# Editing a helical minibinder against a DUF4363 protein

A lone glutamate stood out at this site on a DUF4363 domain-containing protein from Eubacteriales. It was the only acidic side chain in a largely helical surface rich in leucine, and it faced a 65-residue minibinder built from two helices.

Target sequence, possibly one domain of the protein: MKRLWIAALLLAALFGATLCNNLYLRGFTGALNALLEQAEARAETGDWEEARVLTEQALTQWQSRDSYLHILLRHSDTDQIYTGFQEVLEFLTCQEAGEYSAANARLMTQISLLYEAEQFTLKNVL

Starting binder: DKIEIIKILIKALKNKIRYIEIKIRTIEDNKPSNGYAYKLAKKILKLLKETLKDLKEELEEVEKD

Structure prediction before any mutation:
């Protein structure tokens, strides 16, 4: 009876922690993509400087969570996102509207896939 | 039924152990093994494996009755 109760409490605690992490990751990736969407809207009105500022803000927020991200994600996944940010910033510098729009969409998709990959892992072990 | 509950908990523990093992491997691939998160994950894994062993013993006792 006590062993059963201890196991149930341990599982409930770990499930709760996993759920909290999932909600945090959803909010974090959503916030990054919101900044990138705002950056694209600014670029569409010709405000390339503000688009760069917003994209740099998203990169800064990404980098500020470095320790957390290396617990969740493999190094290759984080490298891909970093490379995506650099590509977007390059096209903003060159003011290449078509390439910027494509690169920004790819970056936002890669960010969303990080959250979806963690959900997939959770489903497979629950 | 007590036997069914124990079997459900054993399966859930096995699944959680696999998840923690995946996260430990991710940490090992990214950083040296001396980090706080790594040490915590190792402690959690040990606790989960001990709890699984205890539940398997309890299931064995109940099935013999």
């Amino acid at each position: 009876m006590k062993r059963l109760w201890i196991a149930a409490l341990l599982l409930a605690a770990l499930f709760g922690a996993t759920l909290c992490n999932n909600l945090y990751l959803r909010g974090f990736t959503g916030a990054l993509n919101a900044l990138l969407e705002q950056a694209e809207a600014r670029a569409e009105t010709g405000d390339w400087e503000e688009a760069r500022v917003l994209t740099e803000q998203a990169l800064t927020q990404w980098q500020s969570r470095d320790s957390y991200l290396h617990i969740l994600l493999r190094h290759s996944d984080t490298d891909q996102i970093y490379t995506g940010f650099q590509e977007v910033l390059e096209f903003l510098t060159c003011q290449e509207a078509g390439e910027y729009s494509a690169a920004n969409a790819r970056l936002m998709t890669q960010i969303s896939l990080l959250y979806e990959a963690e959900q997939f892992t959770l489903k497979n072990v629950l | 039924d007590k036997i069914e509950i124990i079997k459900i908990l054993i399966k859930a523990l096995k699944n959680k152990i696999r998840y923690i093992e995946i996260k430990i491997r991710t940490i090992e691939d990214n950083k040296p093994s001396n980090g706080y998160a790594y040490k915590l994950a190792k402690k959690i894994l040990k606790l989960l494996k001990e709890t699984l062993k205890d539940l398997k013993e309890e299931l064995e006792e109940v099935e013999k009755d």

None of these binders was made or assayed, and all structures and binding effects are computed predictions. Every edit was in the binder, and each mutant was built on and compared with the working design, the best one up to that point.

## p.Asn15Ala + p.Glu58Asp

Asn15, in the binder's first helix, lay against target Val125, while Glu58, in the second, hydrogen-bonded to the backbone of target Met1. Under p.Asn15Ala + p.Glu58Asp, the predicted interface became stronger, and the mutant became the working design.

Ala15 only grazed target Val125 and Leu126, but Asp58 formed a salt bridge with target Arg3. That charge pair may have helped, though neither edit was tried alone.

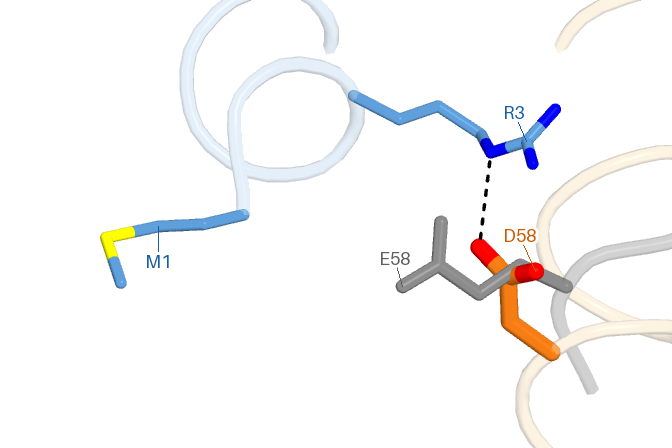
The p.Glu58Asp edit beside target Met1 and Arg3, with the old side chain gray, the new one orange and target residues blue. Each close-up shows one of several predicted models, with close polar atoms joined by dashes; a bond that most other predictions lack is treated as absent in the text.

## p.Tyr19Phe

Tyr19, midway along the first helix, hydrogen-bonded to target Glu118 and nestled against Thr121, Leu122 and Val125. Introduced into the binder, p.Tyr19Phe compromised the predicted affinity and was set aside.

The mutant could not be placed reliably on the target. Phenylalanine lacks only the hydroxyl, so the bond to Glu118 probably helped fix the binder's position.

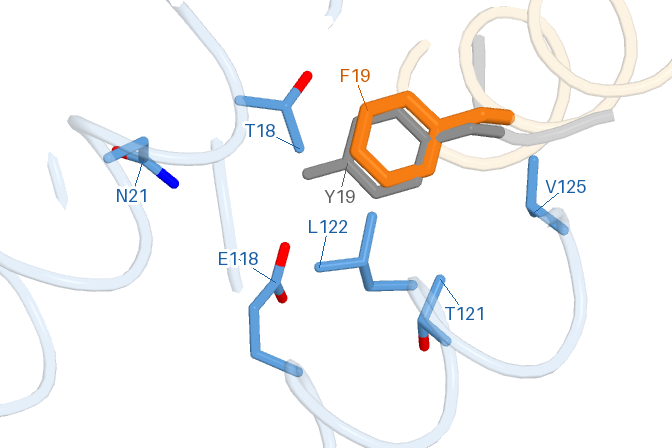
The p.Tyr19Phe edit with target Glu118, Thr121, Leu122 and Val125.

## p.Lys16Met

Lys16, in the first helix, rested on target Leu14 and hydrogen-bonded to its backbone and to Thr18. With p.Lys16Met, the binder was expected to bind more tightly, and the edit was carried forward.

Met16 kept the Leu14 contact without the hydrogen bonds, and binder Tyr19 gained contact with target Thr18. Methionine probably preserved lysine's slender, flexible reach while removing a charge from greasy surroundings.

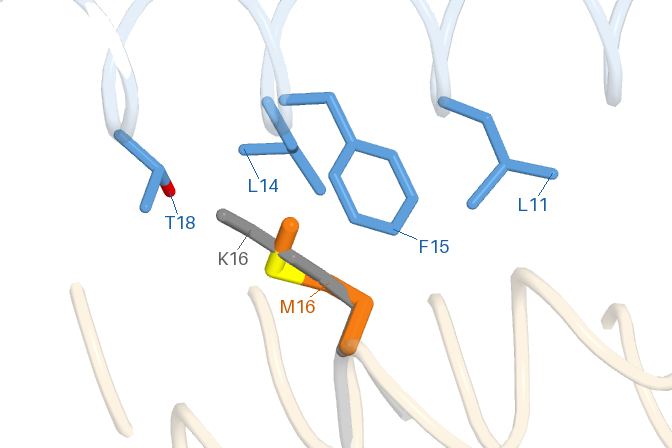
The p.Lys16Met edit with target Leu11, Leu14, Phe15 and Thr18.

## p.Ala12Gly + p.Pro32Ala + p.Ala37Val

Ala12 in the first helix touched target Leu11, Pro32 in the loop had no lasting partner, and Ala37 in the second helix met target Ile71. With all three edits, predicted binding went up, and all were kept.

Gly12 hardly reached Leu11, Ala32 stayed clear, and Val37 remained against Ile71. Binder Ile27 newly met target Leu72, and binder Asn30 gained a hydrogen bond to the Ile71 backbone. This end may have seated more snugly, but no single edit could be credited.

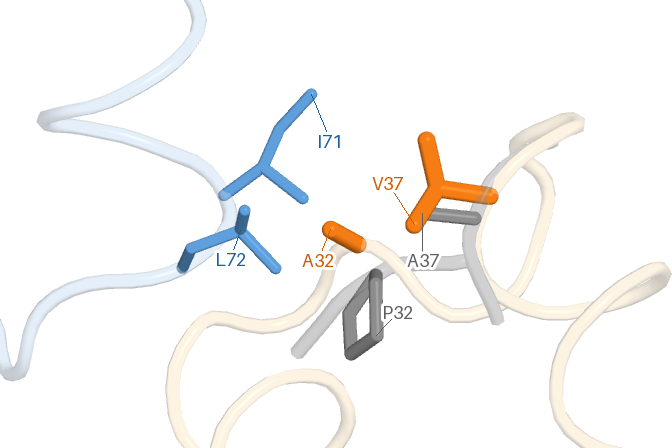
The p.Ala37Val and p.Pro32Ala edits with target Ile71 and Leu72.

## p.Leu9Gln

Leu9, in the first helix, covered target Leu4 and Ala8. The p.Leu9Gln mutant was predicted to bind far worse and was dropped.

Gln9 hydrogen-bonded to the Leu4 backbone and leaned on target Leu11. The new bond presumably did not repay the cost of burying a polar amide among hydrocarbon side chains.

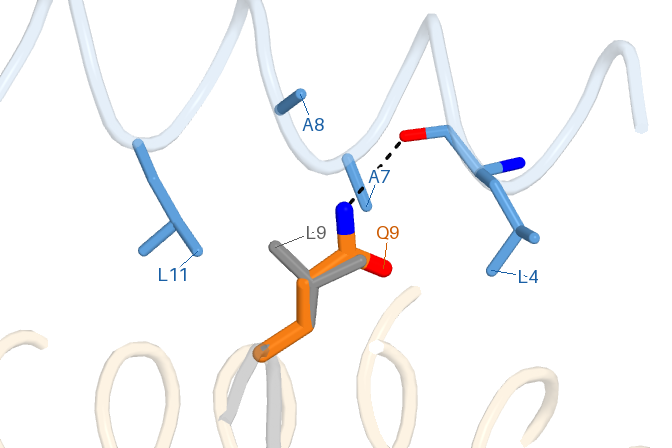
The p.Leu9Gln edit with target Leu4, Ala7, Ala8 and Leu11.

## p.Lys2Glu + p.Leu9Pro + p.Ile27Tyr

Along the first helix, Lys2 brushed target Leu4, Leu9 covered Leu4 and Ala8, and Ile27 sat against target Ile71 and Leu72. Under these edits, the modelled interface became weaker, and the working design stood.

Glu2 met target Met1, Pro9 retained only Leu4, and Tyr27 only Ile71. Binder Asn30 also lost its bond to the target His70 backbone. A helix-disrupting proline was an obvious suspect, although the other edits could have contributed.

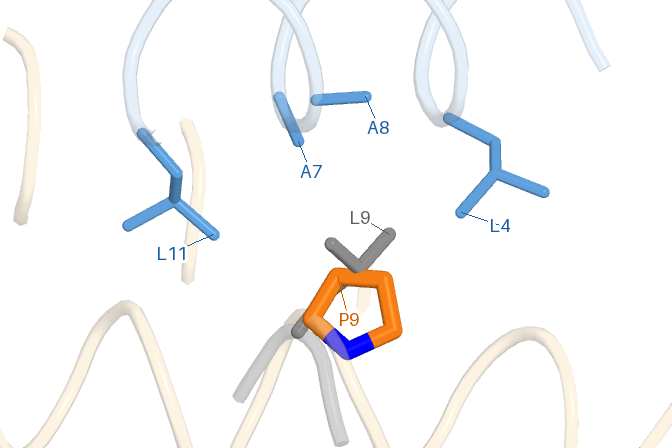
The p.Leu9Pro edit with target Leu4, Ala7, Ala8 and Leu11.

## p.Leu13Met + p.Thr26Ser

In the first helix, Leu13 contacted target Leu11, and Thr26 rested on the target loop at Leu73 and Arg74. Introduced together, the edits lowered the predicted affinity, and neither was kept.

Met13 reached target Ala7 as well as Leu11, but Ser26 merely skimmed the loop. Binder Ile27 lost target Leu72, and binder Asn30 its bond to Ile71. Removing threonine's methyl may have loosened this region, but the methionine's share was unresolved.

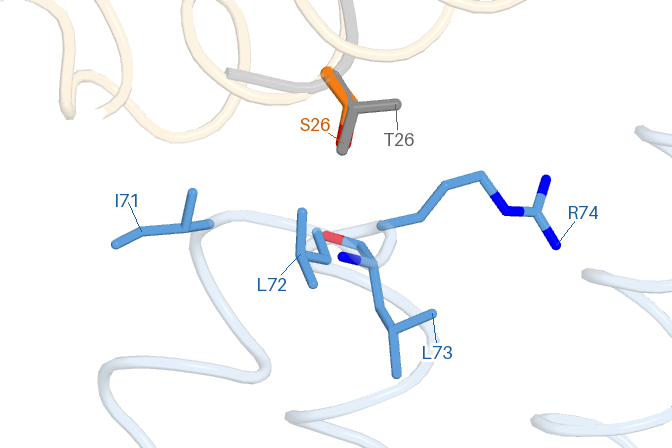
The p.Thr26Ser edit with target Ile71, Leu72, Leu73 and Arg74.

## p.Met16Leu

Met16 lay against target Leu14. With p.Met16Leu, the binder was expected to bind much less tightly, so methionine stayed.

Leu16 touched both Leu11 and Leu14 of the target, and the contacts alone did not explain so large a loss. Since both lysine and methionine did better, the position may need a long, unbranched side chain.

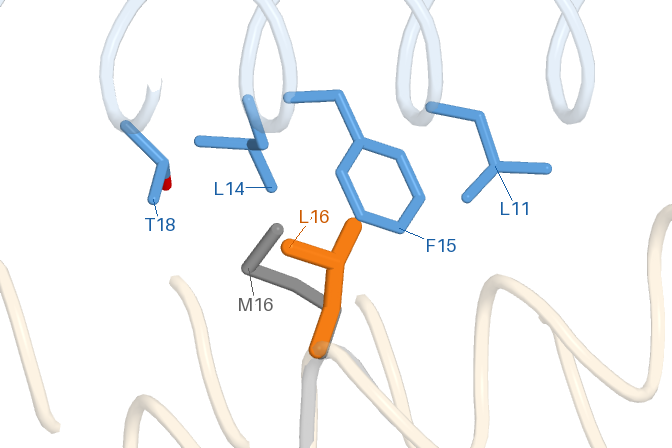
The p.Met16Leu edit with target Leu11, Leu14, Phe15 and Thr18.

## p.Leu13Tyr

Leu13 touched only Leu11 on the target's N-terminal helix. Predicted binding went up with p.Leu13Tyr, and this mutant became the working design.

Tyr13 spread across target Ala7, Leu10 and Leu11 and hydrogen-bonded to the Ala7 backbone. Other contacts slipped, including binder Leu9 with target Leu4 and binder Leu48 with target Leu10. A broad ring with an anchoring hydroxyl, which neither leucine nor methionine offered, probably outweighed those losses.

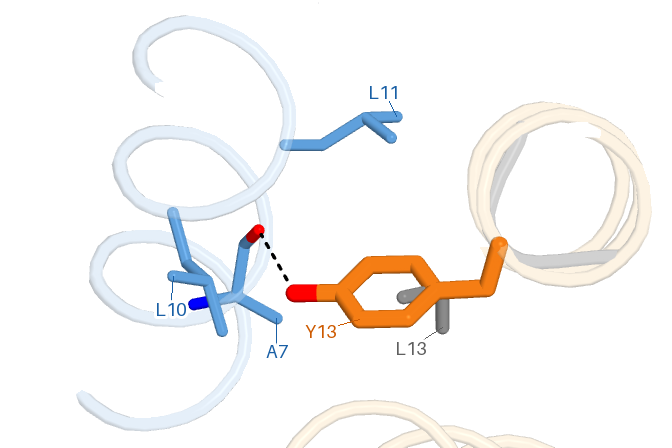
The p.Leu13Tyr edit with target Ala7, Leu10 and Leu11.

## p.Tyr19Thr + p.Asn30Gln + p.Thr51Ile

Tyr19 occupied the patch around target Glu118. Asn30, ending the first helix, hydrogen-bonded to the target backbone at His70, Ile71, Leu73 and His75, and Thr51 in the second helix touched target Ala7. The triple mutant was predicted to bind far worse and was discarded.

Thr19 held only target Val125, Gln30 traded the backbone network for a bond to Arg74, and Ile51 scarcely met Ala7 and Leu10. Giving up two polar anchors at once likely explained much of the decline.

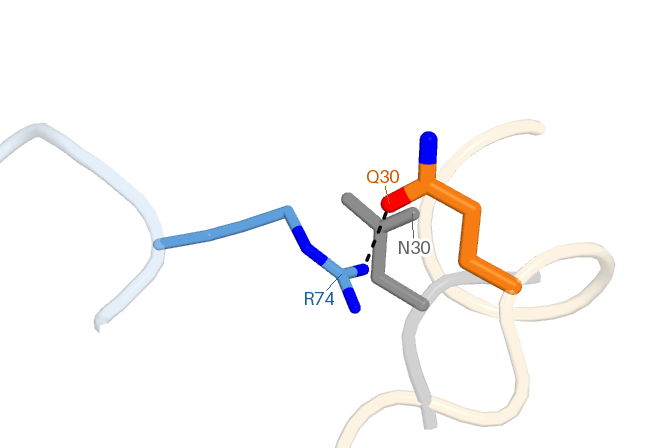
The p.Asn30Gln edit beside target Arg74, with the old binder superposed on the new pose.

## p.Ile20Thr

Ile20, in the first helix, made no persistent contact with the target. Under p.Ile20Thr, the predicted interface became neither appreciably stronger nor weaker, and isoleucine was retained.

Thr20 also stayed out of contact, which probably explained the indifference.

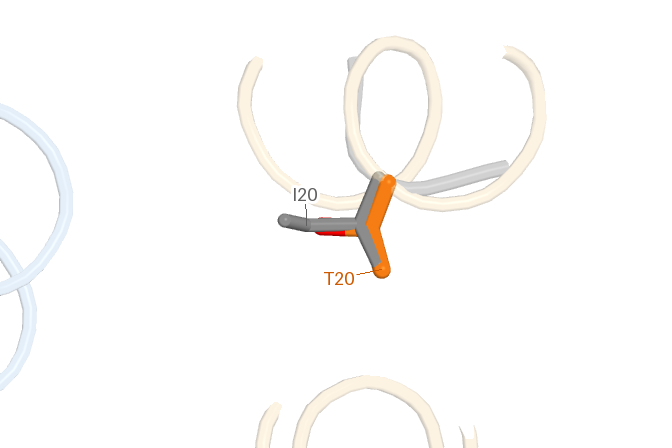
The p.Ile20Thr edit, with no target residue near enough to draw.

## p.Tyr19Asp + p.Lys23Asn + p.Leu47Phe

Target Glu118 took a hydrogen bond from binder Tyr19 and a salt bridge from Lys23, one turn along. Leu47, in the second helix, lay against target Leu10. Introduced together, these edits severely compromised the predicted affinity and were rejected.

No trustworthy binding arrangement emerged. The glutamate had lost both partners and would likely face a repelling aspartate, while the effect of Phe47 could not be separated.

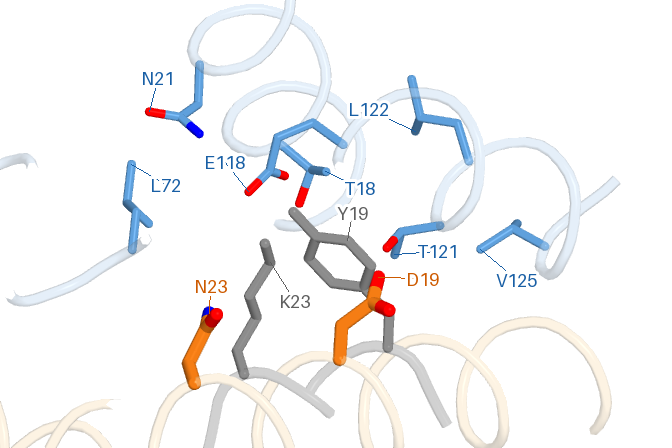
The p.Tyr19Asp and p.Lys23Asn edits with target Thr18, Leu72, Glu118 and Thr121.

## p.Lys53Ala

Lys53, in the second helix, had no regular partner on the target. With p.Lys53Ala, the binder was expected to bind about as tightly, and the working design was unchanged.

Ala53 found no partner either, suggesting that the charge here mattered little to the interface.

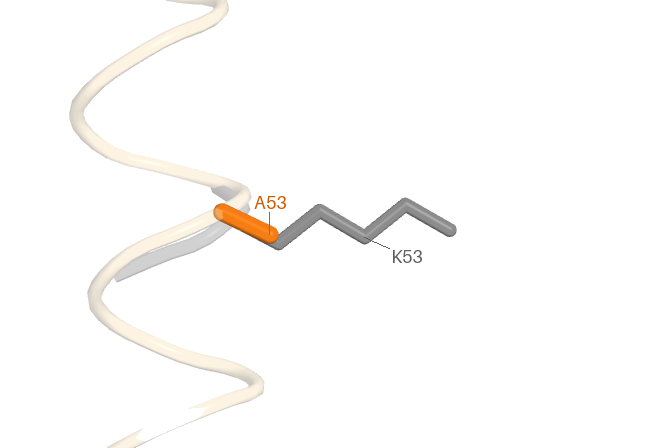
The p.Lys53Ala edit, with no target residue within drawing range.

## p.Ile6Val + p.Asn30Tyr

Ile6, early in the first helix, touched target Leu4, while Asn30 bonded to the target backbone between His70 and His75. Predicted binding went down with this pair, and it was not adopted.

Val6 kept Leu4. Tyr30 lay against target His70, Arg74 and His75 without the backbone bonds, and binder Ile27 lost Leu72. As with glutamine, a larger residue seemed unable to reproduce asparagine's geometry, though neither replacement was tried alone.

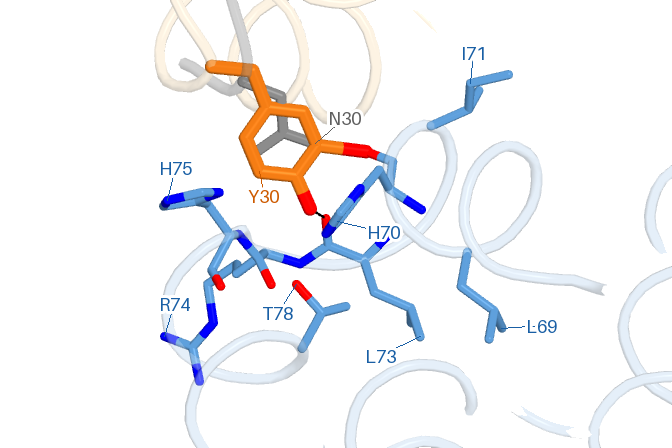
The p.Asn30Tyr edit with target His70, Ile71, Leu73, Arg74 and His75.

## p.Ala15Val + p.Thr26Val + p.Ile27Trp

In the first helix, Ala15 touched target Leu126, Thr26 lightly met the stretch from Ile71 to Arg74, and Ile27 contacted Leu72. This mutant was predicted to bind worse and was dropped.

Val15 contacted target Val125 instead, while Val26 and Trp27 made only glancing contacts. Binder Asn30 lost its bonds to target His70 and Ile71, and binder Met16 lost target Phe15. The bulky tryptophan may have disturbed the seating, though it was not isolated.

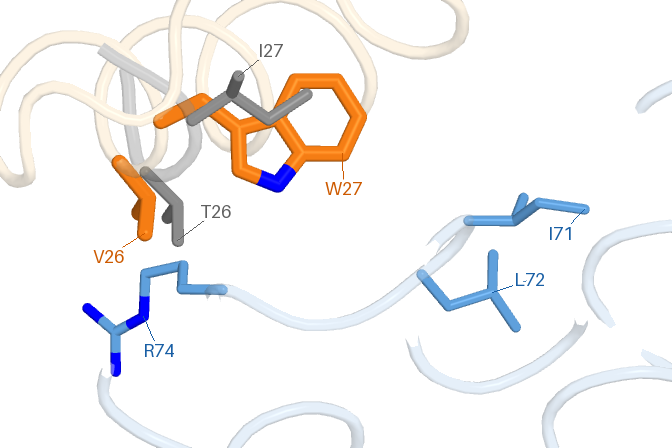
The p.Ile27Trp and p.Thr26Val edits with target Ile71, Leu72 and Arg74, the old binder superposed on the new pose.

## p.Ile3Glu + p.Lys43Phe

Neither Ile3 in the first helix nor Lys43 in the second consistently touched the target. Under these edits, the modelled interface stayed about as strong, and they were not carried forward.

Both replacements remained out of contact, which likely explained why such drastic chemical changes passed unnoticed.

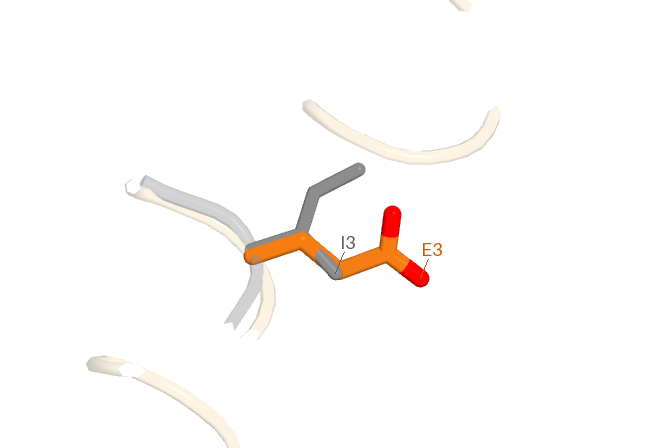
The p.Ile3Glu edit, with no target residue close enough to show.

## What this target wanted from a binder

The best design carried p.Ala12Gly + p.Leu13Tyr + p.Asn15Ala + p.Lys16Met + p.Pro32Ala + p.Ala37Val + p.Glu58Asp. It was predicted to bind far better than the starting binder, with a confidently modelled interface.

Final binder: DKIEIIKILIKGYKAMIRYIEIKIRTIEDNKASNGYVYKLAKKILKLLKETLKDLKEDLEEVEKD

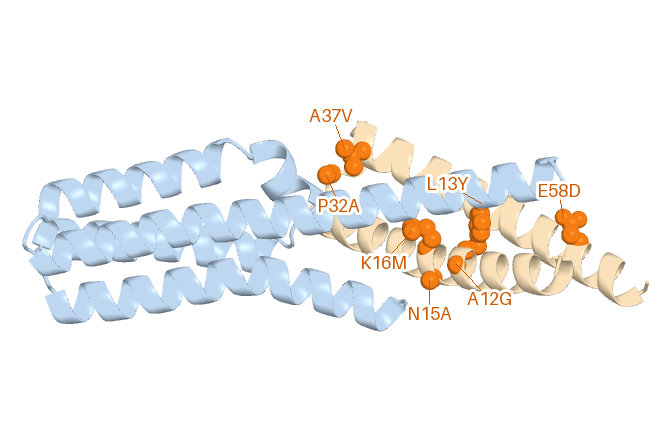
The whole final complex, with the target pale blue, the binder pale orange and side chains changed from the start as orange spheres.

Along the target's N-terminal helix, the predictions favored hydrophobic cover of a particular shape: leucine at binder position 9, a tyrosine at 13 that could reach the backbone, and unbranched methionine at 16. Binder Ile44, Leu47 and Leu48 completed that face, and Asp58 paired with target Arg3.

They also favored keeping the polar anchors, with binder Tyr19 and Lys23 on target Glu118 and the compact Asn30 on the backbone from His70 to His75. Nearby, binder Ile27 and Val37 supplied modest aliphatic contacts to target Leu72 and Ile71.

The predictions argued against glutamine at binder position 9, leucine at 16 and loss of the hydroxyl at 19. On the weaker evidence of combined edits, they also disfavored proline at 9 and larger side chains at 27 or 30. The substitutions at binder positions 3, 20, 43 and 53, all out of contact with the target, left predicted binding essentially unchanged.